# Editing a nanobody against a DUF86 domain-containing protein

Target, a DUF86 domain-containing protein from Burkholderiaceae (possibly one domain of it): MPTAGERCEHVLEAIDRISAYVNGSDEQAFLQNDVLRDACYYRFVVIGEAADCLCRDCSNEISQLRGQHPGLAMGLSFAHKLRTRLAHIYHHVDPTIVWATIQKDLPQLRADIIALRSLLP

Starting nanobody, numbered sequentially rather than by an antibody scheme: EVQLVESGGGLVQPGGSLTLSCAASGFTFSLSMMAWYRQAPGKKRELVAGVNSVDLTLYMDSVKGRFTISRDNAKNSVYLQMNSLRAEDTAVYYCAATVATRGSQTYWGQGTLVTVSS

The predicted pose of the binder on its target:
Amino acid sequence: MPTAGERCEHVLEAIDRISAYVNGSDEQAFLQNDVLRDACYYRFVVIGEAADCLCRDCSNEISQLRGQHPGLAMGLSFAHKLRTRLAHIYHHVDPTIVWATIQKDLPQLRADIIALRSLLP
Amino acid sequence: EVQLVESGGGLVQPGGSLTLSCAASGFTFSLSMMAWYRQAPGKKRELVAGVNSVDLTLYMDSVKGRFTISRDNAKNSVYLQMNSLRAEDTAVYYCAATVATRGSQTYWGQGTLVTVSS
């Protein structure tokens, strides 16, 4: 079973892989490239699974970060929610939502997870 | 200057309804994660509901099915529809915004009091 620190590393690696995958693309290229989307979707599943575990296992550390990273708990919950939609309602997932998540939400999650990781062995 | 102004709180009977509103200014609202938190006397502030920049929502378990969060990017506003209110919902409710371009900083409104009492 991965430790909490290892789960943070899994999140950070998955975010960085998504960033590399979409580098040089715009939204239209993302919408038209099934292989690119599938690769990103898999990484979101990794992120959301780890996020769920971190919420359960790191509640004290997340609470400790509330002053400096008050969005961390909510960001982890949204990541888990997105994973749940991708895993269970795949035919209804709007890829524009996924593209917007990559552009608008992942940078903040990355910073929050770095902070969480710093509190873990 | 970031401002969040809550309104809509008040006294309501158990089983009643209220709609809270939060008007936002001073940041790019459409890029924000918006949330409602609440704090009852002697309790820690807790997340009630959230909506992110792509309209994904989340709720604490005790309010699921009773409360609905929504956002209106054209009006820079977020709302909390509260139905089937219970005494346990009595608290000061705070609007909060988290904006990624500001280094994960969260901004808070002044709060609006909701009292559920017979």

Every structure here, and every gain, loss or neutral effect, is computed rather than measured.

## A100Y

Problem: Is A100Y, in the binder's CDR3, predicted to be favourable or unfavourable for binding?

Solution: Favourable, and the variant becomes the parent sequence. The starting nanobody cannot be placed reliably on the target, whereas Y100 rests against target Q108. The aromatic ring probably supplies surface that alanine lacks.

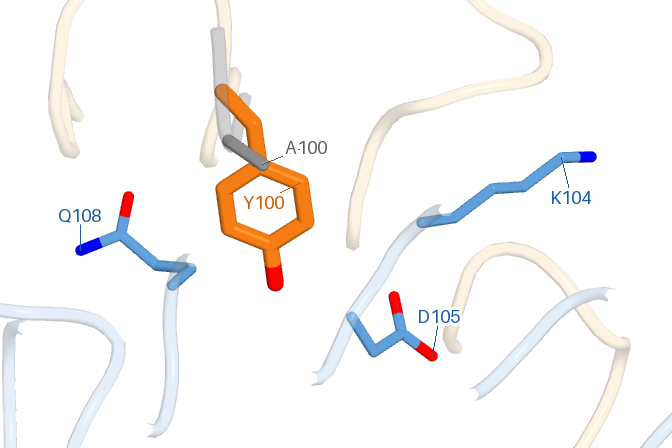
A100Y beside target K104, D105 and Q108, with the old side chain gray, the new one orange and target residues blue. These views use one predicted model apiece and draw its polar contacts as dashes; the text follows the consensus of the predictions, so the two can differ.

## A35S

Problem: Does A35S, in CDR1, make this a weaker binder in the prediction?

Solution: Yes, weaker, so A35 stays. Its methyl group lies against target M74, and with serine the pose becomes uncertain. A hydroxyl may be poorly suited to this nonpolar neighbour.

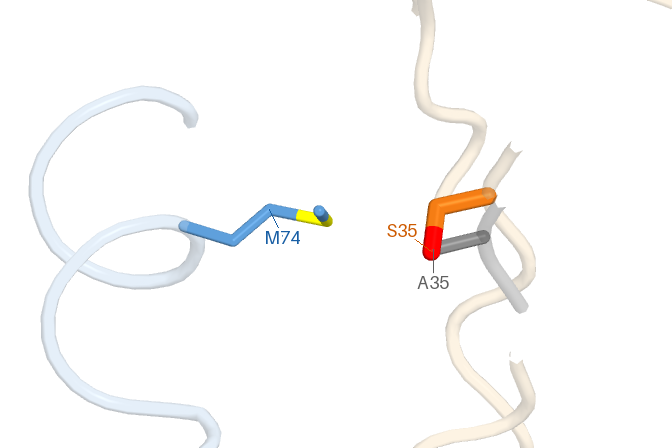
A35S beside target M74.

## S30N and G50A

Problem: Do S30N in CDR1 and G50A in CDR2 tighten or loosen the modelled complex?

Solution: Neither; it fares about the same, and the parent sequence stands. Binder residue 30 only grazes target K104 either way. G50 skims target M74 and F78, while A50 sits against F78. Binder T98 gains target P70 as binder L56 loses target R85, so the changes may cancel.

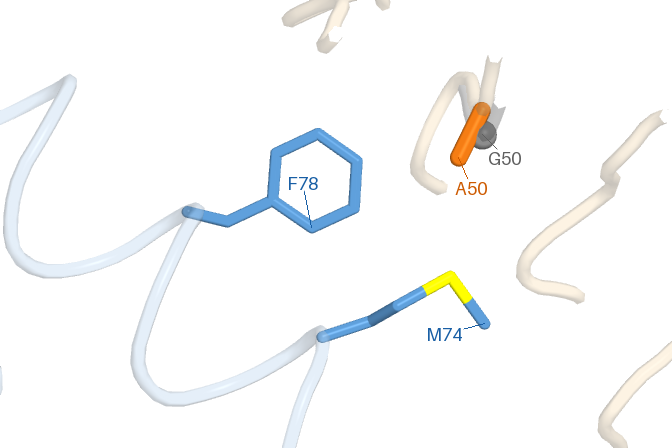
G50A beside target M74 and F78.

## L31W and L56E

Problem: Label the variant with L31W in CDR1 and L56E in CDR2: gain, loss or neutral for predicted binding?

Solution: A large gain, and both edits carry forward. W31, like leucine, lies against target K104, but offers its aliphatic stem a broader face. L56 touches target F78, L82 and R85; E56 keeps F78 and forms a salt bridge with the positively charged R85. Binder Y37 also gains target R66 and P70, including a hydrogen bond to the P70 backbone. Neither edit can take sole credit.

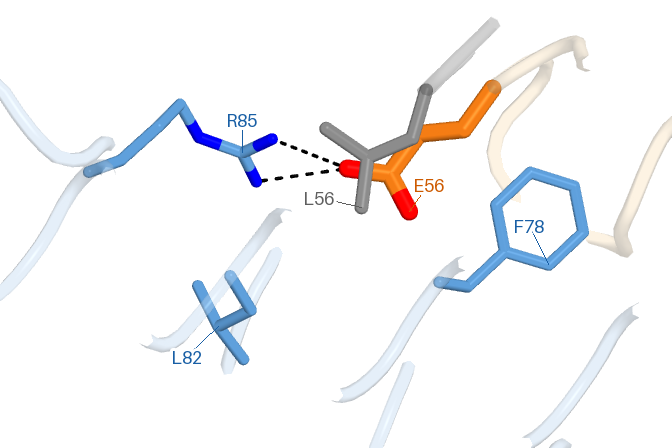
L56E beside target F78, L82 and R85.

## S30G and W31M

Problem: Are the CDR1 edits S30G and W31M favourable or unfavourable for computed binding?

Solution: Strongly unfavourable; neither is kept. Binder residue 30 remains at the fringe of target K104, while M31 only brushes the lysine that W31 rests on. Losing the ring is a plausible cause, although glycine could also make the loop more flexible.

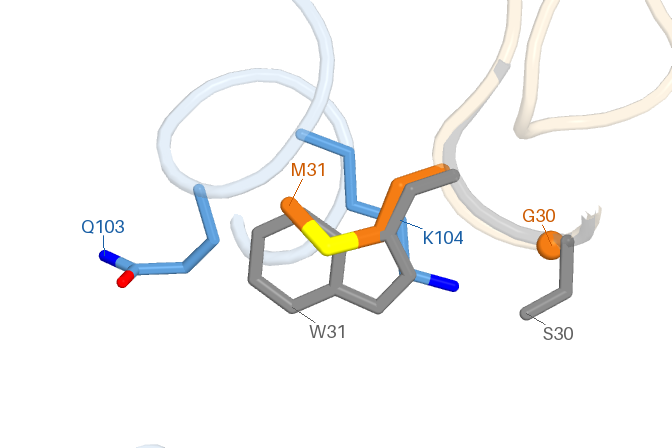
W31M and S30G beside target Q103 and K104.

## T101R

Problem: Would you expect T101R, in the binder's CDR3, to weaken predicted binding?

Solution: It comes out roughly equivalent, so the parent sequence keeps threonine. Neither side chain makes a lasting contact with the target, which may be why the added charge matters little.

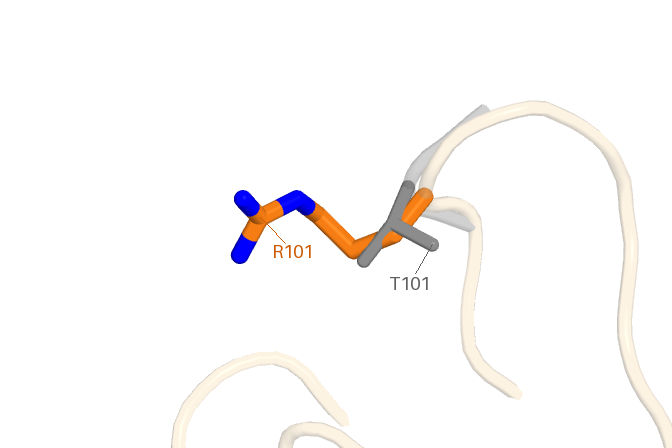
T101R, with no target residue near enough to draw.

## S53T and L58Y

Problem: In the model, do the CDR2 edits S53T and L58Y tighten or loosen the complex?

Solution: They loosen it greatly and are dropped. S53 touches target K104 and hydrogen-bonds to target D105, while L58 lies against target M74 and F78. The variant has no dependable pose. Either larger side chain might crowd its site, but their effects cannot be separated.

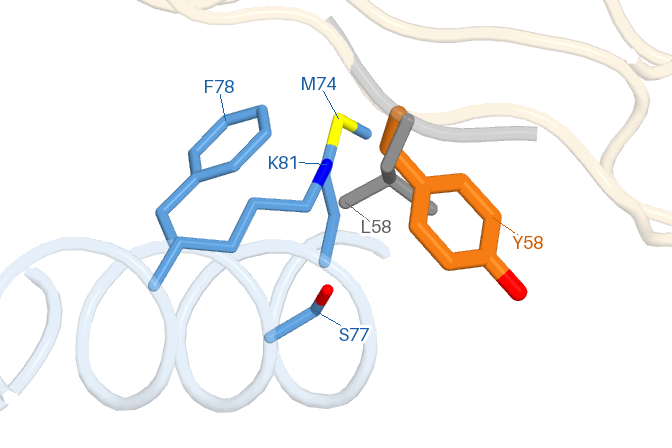
L58Y beside target M74, S77, F78 and K81.

## W31E

Problem: Is W31E, in CDR1, a gain, a loss or neutral for predicted binding?

Solution: A large loss, so W31 stays. E31 still touches target K104 but forms no salt bridge, despite the opposite charges. This site seems to value a broad ring over a negative charge.

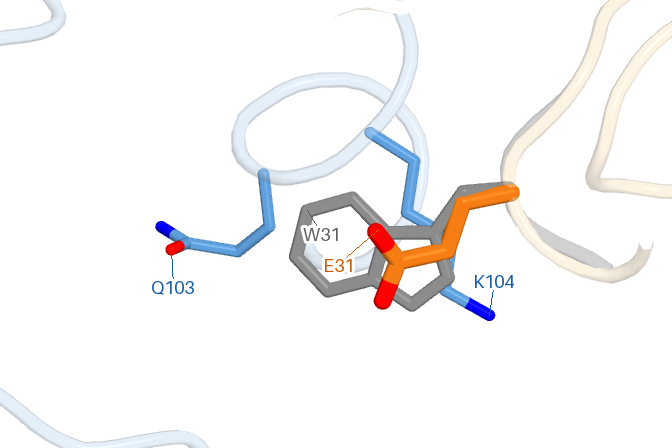
W31E beside target Q103 and K104.

## M33I and A35V

Problem: Are M33I and A35V, both in CDR1, favourable or unfavourable for modelled binding?

Solution: Favourable, and both join the parent sequence. M33 reaches target G71, M74 and F78, whereas I33 keeps only M74. Binder residue 35 switches from target M74 to P70. In CDR2, V54 takes over target F78 from N52 and L58, which gain target M74 and A73 respectively. Together, the branched nonpolar side chains may seat the binder better.

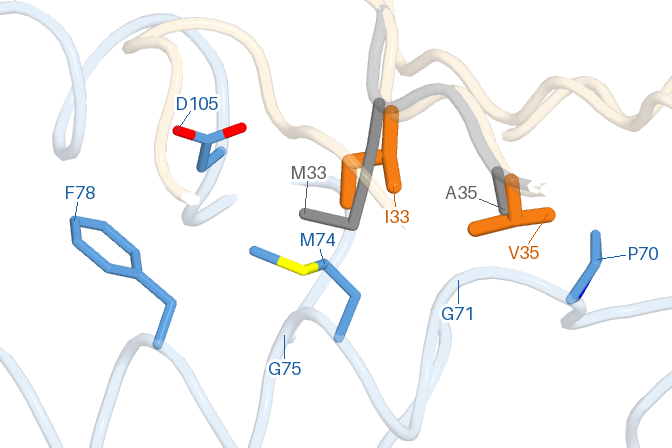
M33I and A35V near target P70, G71, M74 and F78.

## V35D

Problem: Does V35D, in CDR1, give a weaker predicted binder?

Solution: Yes, far weaker, and V35 is retained. Valine sits against target P70, while the aspartate variant cannot be positioned with confidence. Burying a charge there is probably costly; as with serine, polarity appears unwelcome.

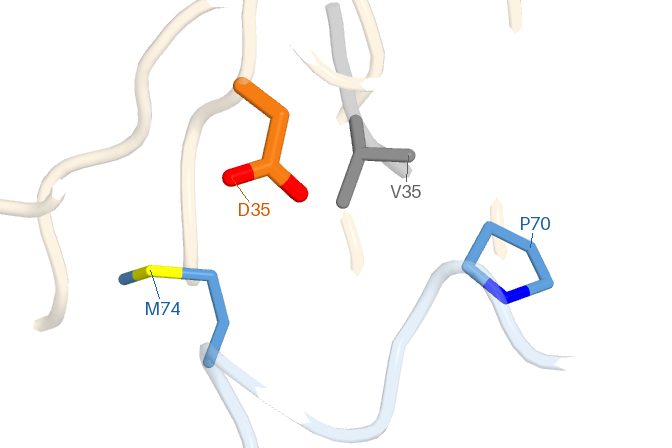
V35D beside target P70 and M74.

## T106S

Problem: Does T106S, in CDR3, tighten or loosen the computed complex?

Solution: It loosens it markedly, so T106 stays. Both residues hydrogen-bond to the backbone of target Q68 and touch target P70, but serine loses the packing against Q68. The CDR2 contacts also slip back toward their earlier arrangement. Threonine's methyl group may help hold the binder in register.

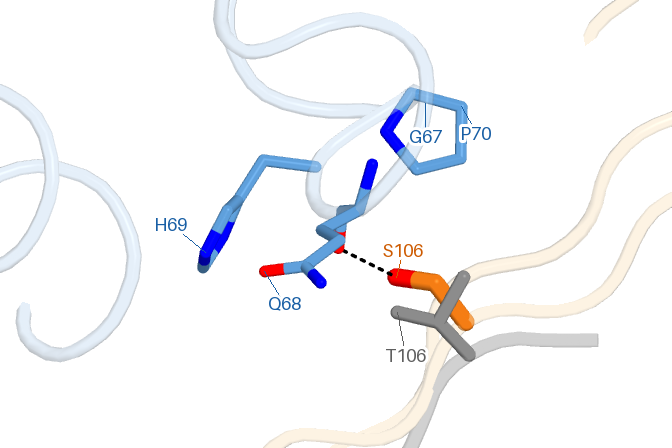
T106S beside target G67, Q68, H69 and P70.

## W31L and E56L

Problem: How would you label W31L in CDR1 with E56L in CDR2: predicted gain, loss or neutral?

Solution: A large loss, leaving the parent sequence unchanged. L31 still meets target K104 and L56 still meets target F78, but the broad ring and the salt bridge to target R85 are gone. New contacts, including a hydrogen bond from binder N52 to target D105, apparently do not compensate.

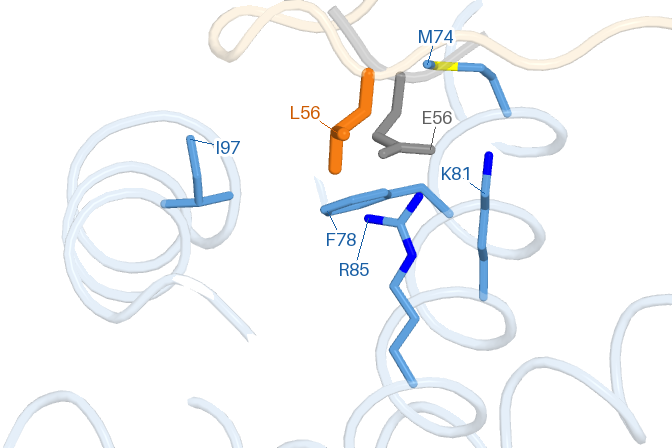
E56L near target F78, K81 and R85.

## A97I

Problem: Is A97I, in the binder's CDR3, expected to be favourable or unfavourable for binding?

Solution: Very unfavourable, so alanine remains. A97 scarcely reaches target P70, and isoleucine holds no consistent target contact. Binder residues 33, 35 and 47 gain contacts while 52, 54 and 58 lose some. These shifts do not clearly explain so large an effect.

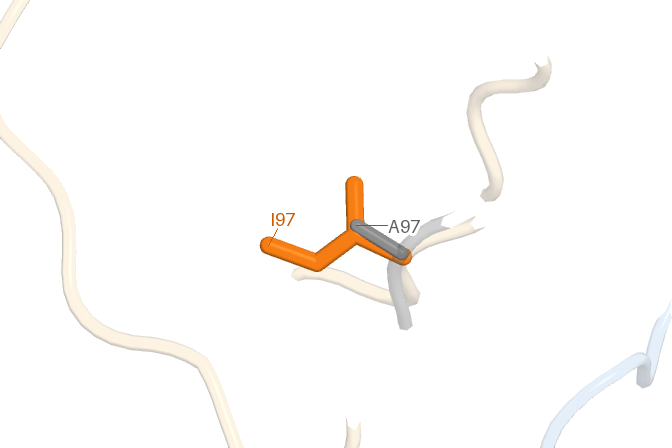
A97I, with no target residue close enough to show.

## S53T and T98K

Problem: Is the binder predicted to be weaker with S53T in CDR2 and T98K in CDR3?

Solution: Yes, much weaker, and both edits are discarded. In the parent sequence, S53 hydrogen-bonds to target D105, and T98 touches target P70 and Q108, hydrogen-bonding to the latter. No reliable pose emerges for the variant. Lysine may be too long here, but S53T appears in both variants that alter position 53 and lose the pose, so it could also be responsible.

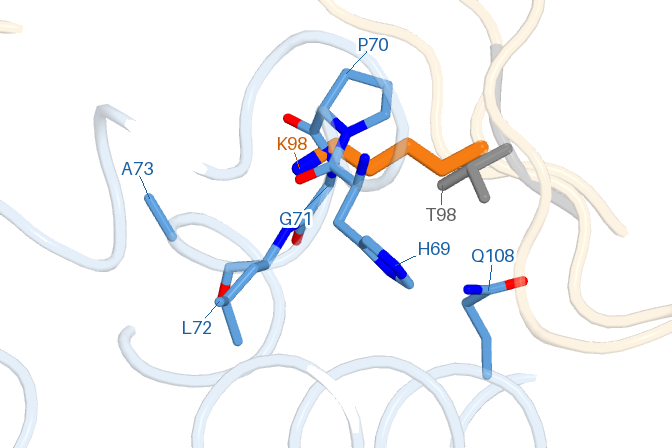
T98K, laid onto the parent sequence's pose, near target P70, G71 and Q108.

## V54Y and Y100W

Problem: Do V54Y in CDR2 and Y100W in CDR3 tighten or loosen the modelled complex?

Solution: They loosen it considerably and are not kept. Y54 retains target I97 and adds a hydrogen bond to target T101, but gives up target F78. W100 retains target P107 and Q108 but loses A111. Binder T98 also loses its hydrogen bond to target Q108, suggesting that the extra bulk displaces neighbours.

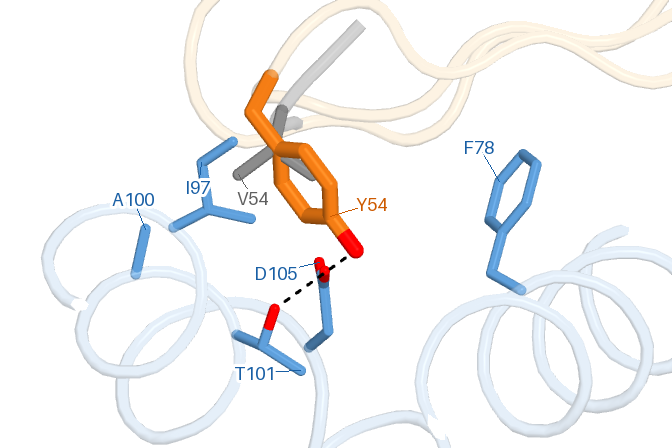
V54Y near target F78, I97 and T101.

## N52R and V99T

Problem: For predicted binding, is N52R in CDR2 with V99T in CDR3 a gain, a loss or neutral?

Solution: A large loss, so the parent sequence stands. N52 rests on target M74, and V99 only skirts target Q108; the variant's placement is uncertain. A long, charged arginine may fit poorly beside the methionine, though V99T could contribute.

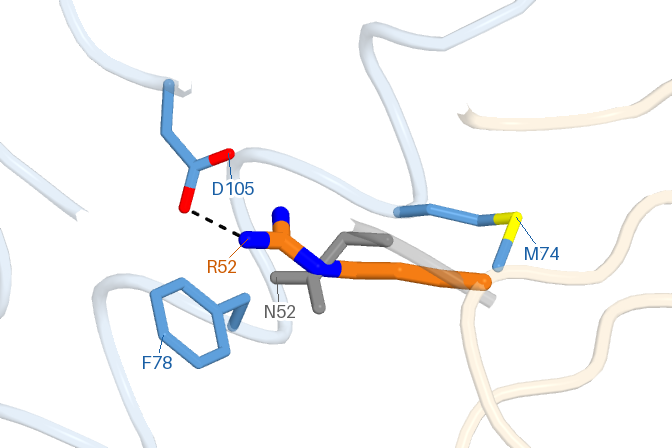
N52R beside target M74, F78 and D105.

## What this target wants from a binder

The best design overall carries L31W, M33I, A35V, L56E and A100Y, and is predicted to bind far better than the start, with a confidently modelled interface.

Its sequence: EVQLVESGGGLVQPGGSLTLSCAASGFTFSWSIMVWYRQAPGKKRELVAGVNSVDETLYMDSVKGRFTISRDNAKNSVYLQMNSLRAEDTAVYYCAATVYTRGSQTYWGQGTLVTVSS

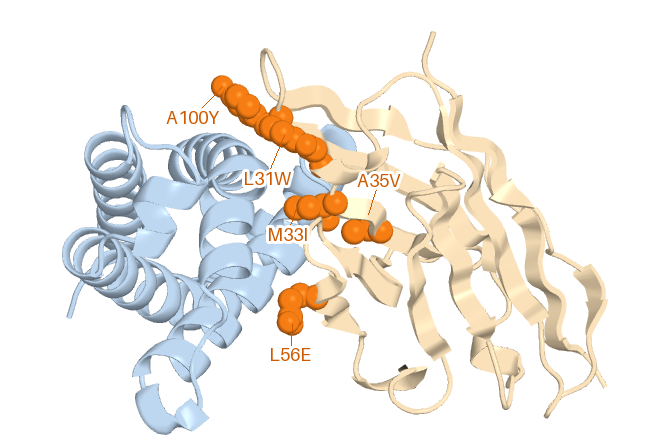
The final complex, with the target pale blue, the binder pale orange and side chains that differ from the start as orange spheres.

The predictions favour moderately sized nonpolar side chains at binder I33, V35, V54 and L58, covering the target patch around P70, M74 and F78. Around it they favour aromatics: W31 on target K104, Y37 on target R66 and P70, and Y100 on target P107, Q108 and A111. An acid at binder position 56 complements target R85, although its benefit is seen only together with W31. Small hydroxyl-bearing residues supply hydrogen bonds: binder S53 to target D105, T98 and S104 to target Q108, and T106, whose methyl group also seems important, to the backbone of target Q68.

The predictions disfavour polar residues at binder position 35, replacing W31, trimming T106 to serine and enlarging A97 to isoleucine. Added bulk at binder positions 52, 53, 54, 58 and 98, or beyond tyrosine at 100, also looks risky, though that evidence comes only from paired edits.